The target is a eukaryotic deoxycytidylate deaminase.

Target sequence: SKIWHNNTTTIHGATDYPPIKREDILESAQYFMGVALLAAQRSRDPSTQVGACIVNEEKKIVGVGYNGMPNGCGDDTLPWRRSGDSPVETKYFYVCHAELNAIMNKNSADLKGCTIYVTLFPCNECSKLLIQAGIKNVIYLSDKYHDDEKTVASRRMLDLAGIPYQNSFVRMKAVG

Starting binder sequence: SDPNEDIFILEVDDLPFIIRLKRLAPNEVRVTLTFSNGETLSEEITKQESENLKEFLRELLKQ

Predicted structure:
Amino acid sequence: SKIWHNNTTTIHGATDYPPIKREDILESAQYFMGVALLAAQRSRDPSTQVGACIVNEEKKIVGVGYNGMPNGCGDDTLPWRRSGDSPVETKYFYVCHAELNAIMNKNSADLKGCTIYVTLFPCNECSKLLIQAGIKNVIYLSDKYHDDEKTVASRRMLDLAGIPYQNSFVRMKAVG
Amino acid sequence: SDPNEDIFILEVDDLPFIIRLKRLAPNEVRVTLTFSNGETLSEEITKQESENLKEFLRELLKQ
């Protein structure tokens, strides 16, 4: 992560306080991954919900996306199932991934130099999009499919492109 | 423990990140993200979306 931590201690004078910026503001990966997690909740995919948040070098959000059917194709019409008699009867031929949607929903001229925060490590097709869009960092929560060949291909392409990827998750404790 | 609330604590970039899911009504759950500096983001989701999120978080624990 490129999150800066500042531990400056400030001492105030008596009557003529200069303005002091708030030292504990949240500019961390937590906020941007939080946005990606909430975006994932918008997905109508019954089995897999993924969210993505693209942030520029000024730490401003420039794109948010979640997986879903292409605009105008109707979430009630195209299949959401993961298996069928042929690939045309599955979601995999139709669904737009969170990364694609975040890129296409951008409110910036381009994404060169941006960081993407994504809840699930990008597949091989999305990795191609991230590279071509000029994304310079990938931060993810879940690497559930780490050993899948598509994920191996993703890591290979990102490595060759010089794009670092890091898992922002370390450990979890459920309470209640 | 609160039977209407589930709490998950993650470490993201070595700092605590808390996810609370509070049932408000039969098909209304408030998800609250609490960041390490105490700030929060909240959104209301359906029961099914809440169950999906919990499953994702539990699966994340297996990594």

All structures and outcomes here are computed predictions, and none has been checked by experiment.

Problem 1. Binder Glu43, on strand 4, forms a salt bridge with target Arg42. What follows from mutating Glu43 to Trp?

Solution. A large predicted loss follows, and the starting design remains the incumbent. The model cannot place the variant reliably. Tryptophan probably costs the charge pairing while adding awkward bulk.

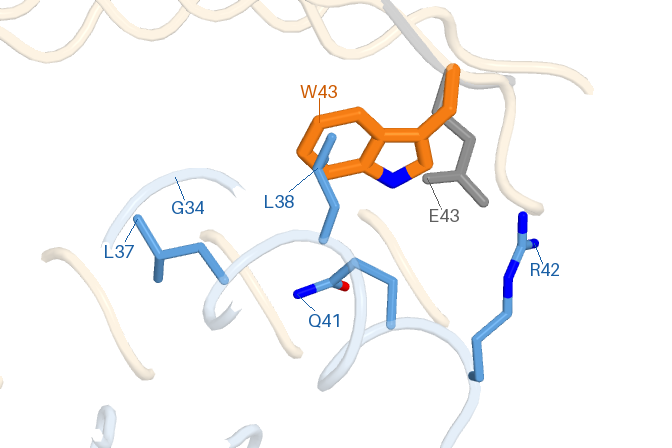
Glu43 to Trp overlaid on the earlier pose, with the old side chain gray, the new one orange, and target residues including Leu38, Gln41 and Arg42 blue. The close-ups each come from a single predicted structure, whose polar contacts are dashed; a bond that most other predictions lack is treated as absent in the text.

Problem 2. Binder Ile7 pairs backbones with target Val175, binder Val12 rests against target Gln30 and Ser168, and binder Asp13 grazes target Ala29 and Ser168. How do Ile7 to Glu, Val12 to Thr and Asp13 to Phe fare together?

Solution. Computed binding goes down sharply, and the incumbent stays. No dependable pose emerges. Making two hydrophobic contacts on strand 1 more polar may be responsible, but this variant cannot separate the mutations.

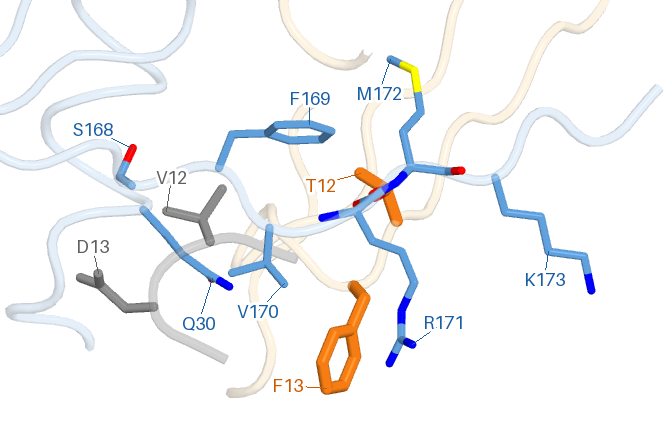
Asp13 to Phe and Val12 to Thr overlaid on the earlier pose, with target Gln30, Ser168 and Phe169.

Problem 3. On strand 3, binder Phe35 lies against target Gln30 and Tyr31. What does Phe35 to Gln do?

Solution. The variant is far less likely to bind, by the model, and is dropped. Its placement is uncertain. A flexible amide is presumably a poor substitute for a broad nonpolar ring against this helix.

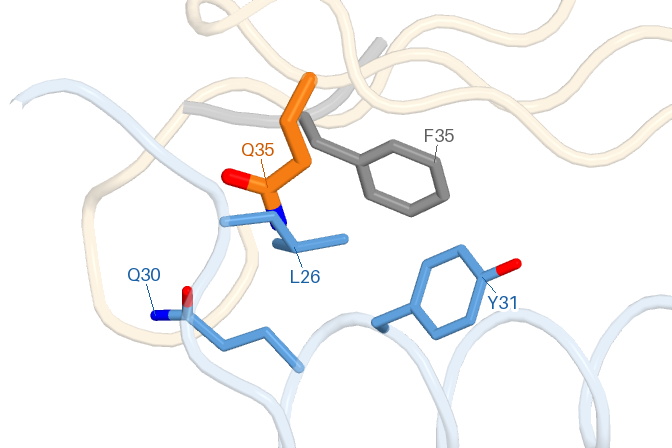
Phe35 to Gln, with target Leu26, Gln30 and Tyr31.

Problem 4. Leu61, in the binder's helix, touches target Met172. What is the effect of Leu61 to Met?

Solution. Computed binding is about level, so leucine stays. Methionine also meets target Met172, and its similar size probably lets it do the same job.

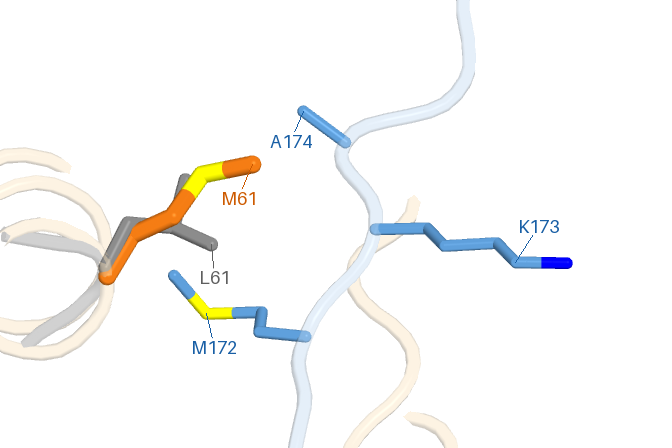
Leu61 to Met, with target Met172, Lys173 and Ala174.

Problem 5. Binder Asp13 sits in a loop, just brushing target Ala29 and Ser168. What happens with Asp13 to Phe alone?

Solution. The predicted gain is large, and this variant becomes the incumbent. The ring settles against target Ala29, Ile139, Gln166 and Ser168, and the residue's backbone hydrogen-bonds to that of Ser168. The binder shifts, adding contacts with target Gln30, Gly34 and Val35. Phenylalanine likely covers a partly hydrophobic patch that aspartate could not use. In hindsight, the loss in Problem 2 probably involves the mutation at binder position 7, 12 or both.

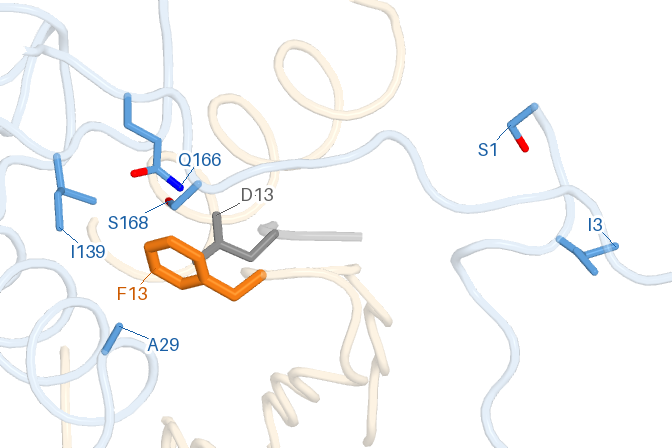
Asp13 to Phe, with target Ala29, Ile139, Gln166 and Ser168.

Problem 6. Binder Asp2, Glu5 and Glu39 make no lasting contact with the target. What comes of Asp2 to Asn, Glu5 to Leu and Glu39 to Val?

Solution. The variant is inferior by the score and is set aside. The pose moves, but none of the new residues engages the target, so their contacts do not explain the loss.

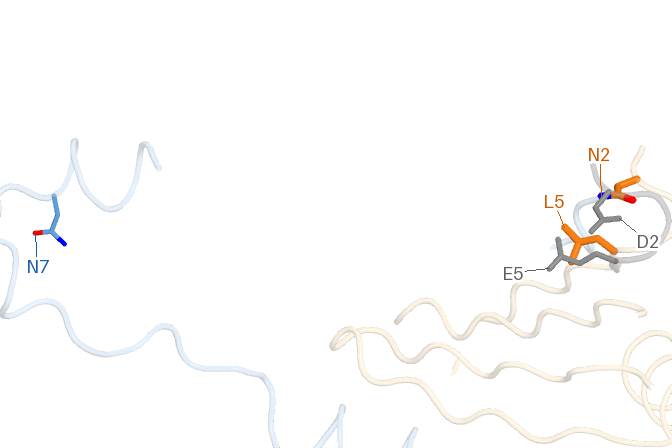
Glu5 to Leu and Asp2 to Asn, with target Asn7.

Problem 7. Binder Glu5 has no steady partner, the backbone of binder Pro16 hydrogen-bonds to target Gln30, and binder Leu60 leans on target Leu141 and Ser142. How do Glu5 to His, Pro16 to Tyr and Leu60 to Val compare with the incumbent?

Solution. They are predicted to destabilize the complex greatly and are not kept. Binder His5 and Tyr16 only skim target Gly176 and Gln30, respectively, while binder Val60 meets target Leu141, Phe169 and Met172. Strand 1 gains some packing, but binder positions 12, 15 and 16 lose their backbone hydrogen bonds to target Gln30. That may be the main cost, though no mutation is isolated.

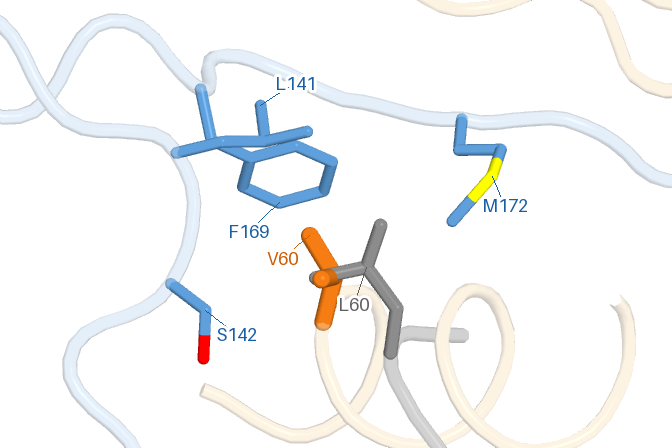
Leu60 to Val, with target Leu141, Ser142, Phe169 and Met172.

Problem 8. Binder Val12 contacts target Gln30, binder Phe13 covers the patch around target Ile139 and Ser168, and binder Gln63 lightly touches target Ser142, Asp143 and Lys144. What do Val12 to Asn, Phe13 to Pro and Gln63 to Glu yield?

Solution. Computed binding falls steeply, leaving the incumbent in place. The model finds no convincing arrangement. Proline is a plausible cause, lacking both an aromatic ring and a backbone NH, but the other mutations may contribute.

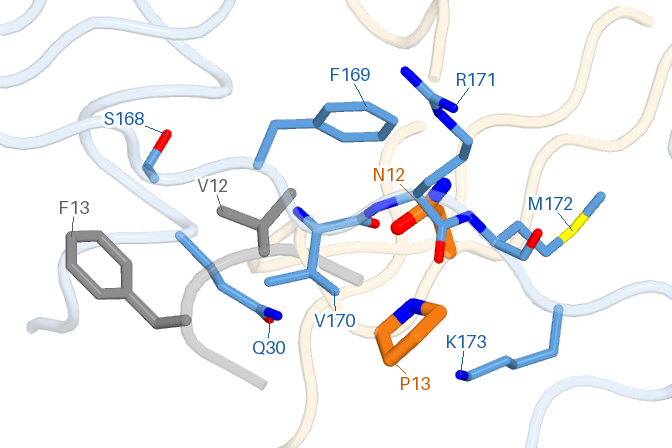
Phe13 to Pro and Val12 to Asn overlaid on the earlier pose, with target Gln30, Ser168 and Phe169.

Problem 9. Binder Ser1 has no regular contact, binder Val12 meets target Gln30, and binder Gln63 grazes the target's Ser142 loop. What about Ser1 to Gly, Val12 to Asn and Gln63 to Glu?

Solution. This is a large predicted loss, and the variant is discarded. Binder Asn12 keeps target Gln30 and adds hydrogen bonds to target Ser168. Binder Gly1 and Glu63 hold no steady contact, and binder Phe17 leaves target Gly34. The new bonds may not repay the cost of stripping water from an amide, although the blame cannot be assigned here.

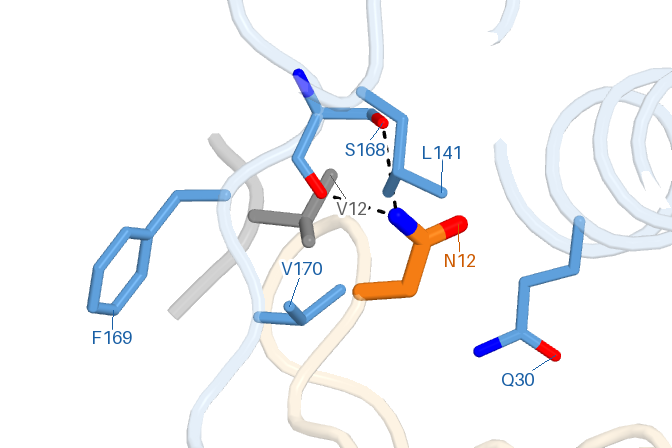
Val12 to Asn, with target Gln30, Leu141 and Ser168.

Problem 10. Binder Phe17, on strand 2, lies over target Gln30 and Gly34. How does Phe17 to Val fare?

Solution. Computed binding goes down, so phenylalanine stays. Valine reaches only target Gln30, and binder Val12 loses its backbone hydrogen bond to that residue. A short, branched side chain probably leaves space unfilled over the glycine.

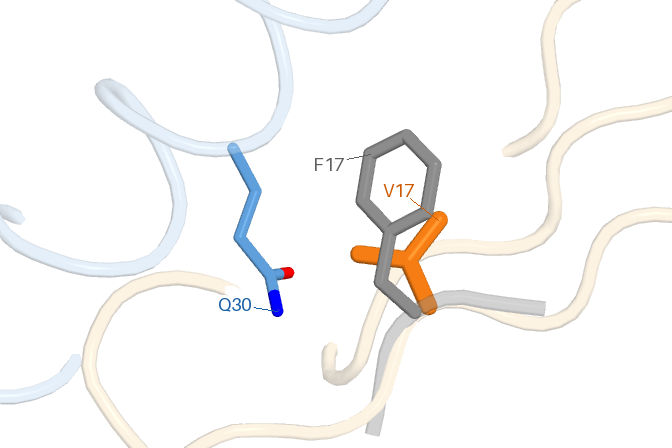
Phe17 to Val beside target Gln30, with the old binder overlaid on the new pose.

Problem 11. Binder Asp14 has no stable contact, binder Glu49 brushes target Gln41, and binder Gln63 skims target Ser142, Asp143 and Lys144. What results from Asp14 to Gly, Glu49 to Gln and Gln63 to Glu?

Solution. The variant is superior by the score, and all three mutations carry forward. In a shifted pose, binder Glu63 nestles against that target loop, hydrogen-bonding to Ser142 and the backbones of Asp143 and Lys144. Binder Gln49 bonds to the backbone of target Gln41, binder Gly14 grazes target Val170, and binder Asn37 reaches target Glu27. A carboxylate suits backbone NH groups, and glycine may ease the binder's turn, but the credit belongs to the set. Since Glu63 is tolerated here, suspicion in Problem 9 leans toward Val12 to Asn.

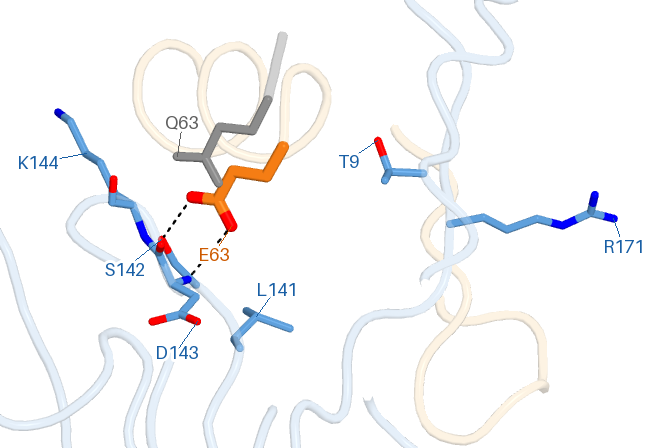
Gln63 to Glu, with target Ser142, Asp143 and Lys144.

Problem 12. In the new incumbent, binder Phe17 still spans target Gln30 and Gly34. What does Phe17 to Met do?

Solution. The prediction hardly changes, and the incumbent stands. Methionine contacts only target Gln30. Binder Val12 loses contacts, while binder Ile7 and Phe8 gain them with target Val175 and Ala174. Both valine and methionine give up target Gly34, so that contact alone cannot explain Problem 10, and methionine's greater length may be what helps.

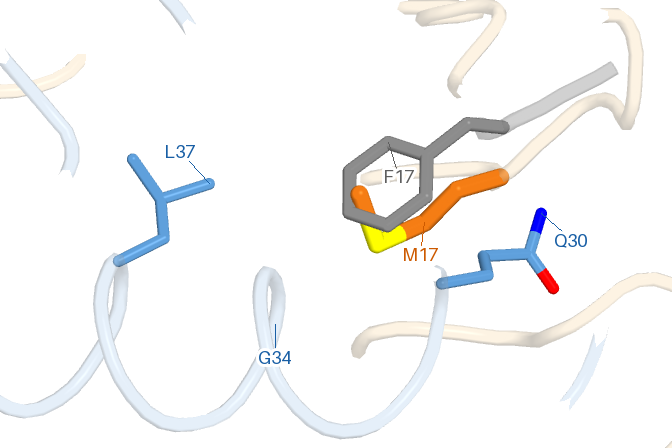
Phe17 to Met, with target Gln30, Gly34 and Leu37.

Problem 13. Binder Phe35 rests on target Gln30 and Tyr31. What follows from Phe35 to His?

Solution. By the model, the variant is much less likely to bind, and it is rejected. Histidine keeps target Gln30 but loses Tyr31, and the binder shifts, giving up contacts with target Leu26 and Glu27. Together with the glutamine result, this suggests that the site prefers a large nonpolar side chain to a polar one, even an aromatic one.

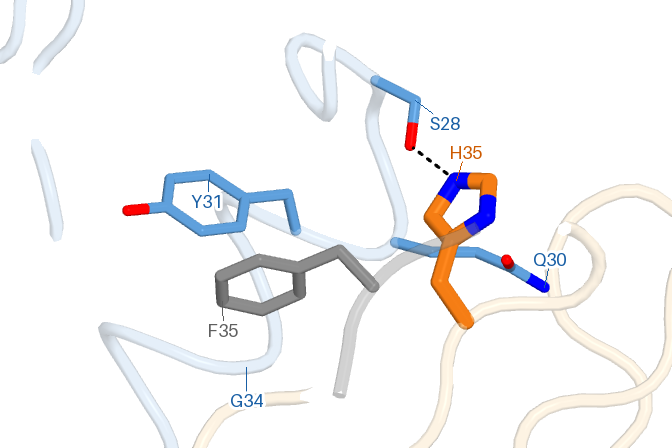
Phe35 to His, with target Gln30, Tyr31 and Gly34.

Problem 14. Binder Leu61 now touches target Phe169 and Met172. What is the effect of Leu61 to Glu?

Solution. The mutation is predicted to stabilize the complex and joins the incumbent. Glutamate retains only target Met172, which binder Leu10 now also meets. Binder Ile7 and Ile9 gain backbone hydrogen bonds with target Gly176 and Ala174, respectively, while binder Val12 loses its packing against target Gln30. Leucine, methionine and glutamate all reach target Met172, so the benefit is probably indirect, through fuller pairing of strand 1.

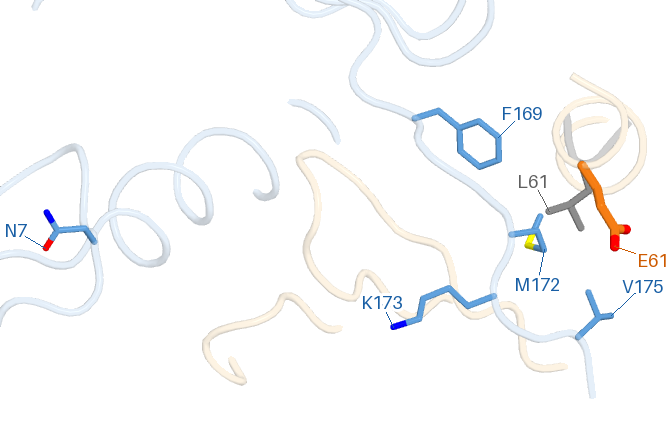
Leu61 to Glu, with target Phe169, Met172, Lys173 and Val175.

Problem 15. Binder Glu11 pairs backbones with target Val170 and Arg171, forms a salt bridge with that arginine and touches target Lys173. Binder Pro16 bonds through its backbone to target Gln30, and binder Leu60 contacts target Leu141, Ser142 and Phe169. How do Glu11 to Trp, Pro16 to Gln and Leu60 to Met fare?

Solution. They bring a predicted loss and are left behind. Binder Gln16 and Met60 preserve the old contacts. Binder Trp11 keeps the backbone pairing but loses the salt bridge and target Lys173, and contacts along strand 1 rearrange. The missing charge pair is a likely, though unisolated, cause.

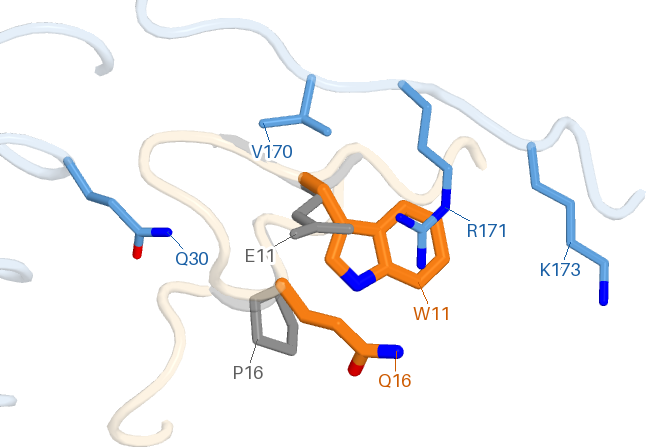
Glu11 to Trp and Pro16 to Gln, with target Gln30, Val170, Arg171 and Lys173.

Problem 16. Binder Phe35 covers target Gln30, Tyr31 and Gly34, binder Leu60 meets target Leu141, Ser142 and Phe169, and binder Glu63 hydrogen-bonds to the target's Ser142 loop. What comes of Phe35 to Thr, Leu60 to Met and Glu63 to Trp?

Solution. Computed binding drops, and the incumbent holds. Binder Thr35 retains target Gln30 and Tyr31 but not Gly34, and binder Met60 keeps the same partners. Binder Trp63 touches only target Lys144, with the hydrogen bonds gone. Either the lost ring or the lost carboxylate could account for the result.

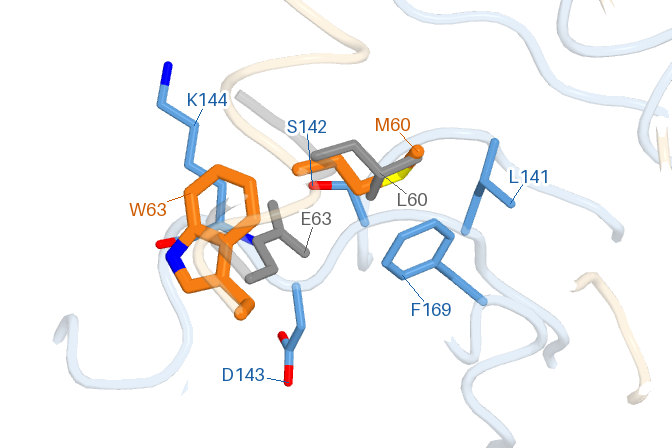
Glu63 to Trp and Leu60 to Met, with target Leu141, Ser142, Lys144 and Phe169.

Problem 17. Binder Val12 sits against target Ser168 and makes a backbone hydrogen bond to target Gln30. What does Val12 to Ile do?

Solution. The two designs are about even by the score, so valine stays. Isoleucine keeps both contacts and adds target Leu141, while binder Phe35 and Ser36 lose target Gly34 and Glu27, respectively. These small changes may cancel.

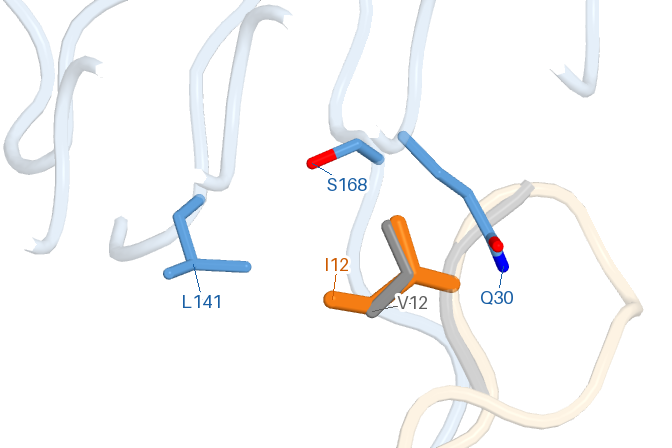
Val12 to Ile, with target Gln30, Leu141 and Ser168.

The best design overall is the variant from Problem 14, which the model rates far more likely to bind than the start, with a confidently predicted interface. It carries Asp13 to Phe, Asp14 to Gly, Glu49 to Gln, Leu61 to Glu and Gln63 to Glu.

Final binder sequence: SDPNEDIFILEVFGLPFIIRLKRLAPNEVRVTLTFSNGETLSEEITKQQSENLKEFLRELEKE

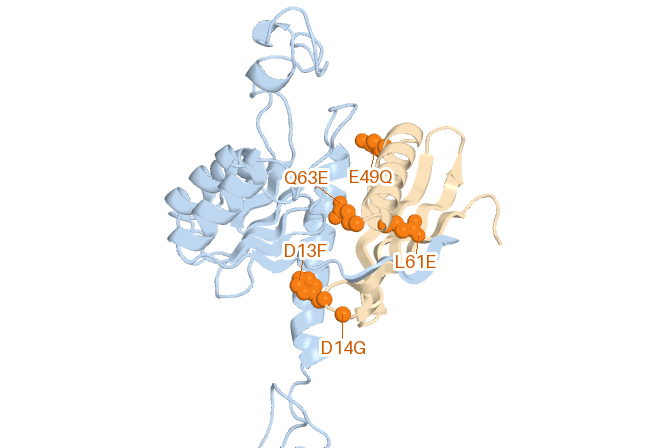
The whole final complex, with the target pale blue, the binder pale orange and the side chains that differ from the start as orange spheres.

The predictions favor a binder that covers the target helix from Ala29 to Leu38 with nonpolar side chains. On the binder, phenylalanine is best supported at position 13, against target Ala29 and Ile139, and at 35, against target Gln30 and Tyr31. Binder position 17 accepts phenylalanine or methionine, and 12 accepts valine or isoleucine. Binder Val31, Leu33 and Leu41 extend this surface, though they are never varied.

Around that core, the model favors backbone pairing of binder strand 1 with the target's C-terminal strand, and backbone hydrogen bonds to target Gln30. It also prefers glutamates at binder positions 43 and, less certainly, 11, facing target Arg42 and Arg171. Glutamate is favored at binder position 61, and probably at 63 beside the target's Ser142 loop, where the evidence comes only from combined mutations.

The predictions argue against polar replacements for binder Phe35, a short side chain at 17, and tryptophan in place of the interface glutamates. More tentatively, they disfavor polar residues at binder position 12 and proline at 13.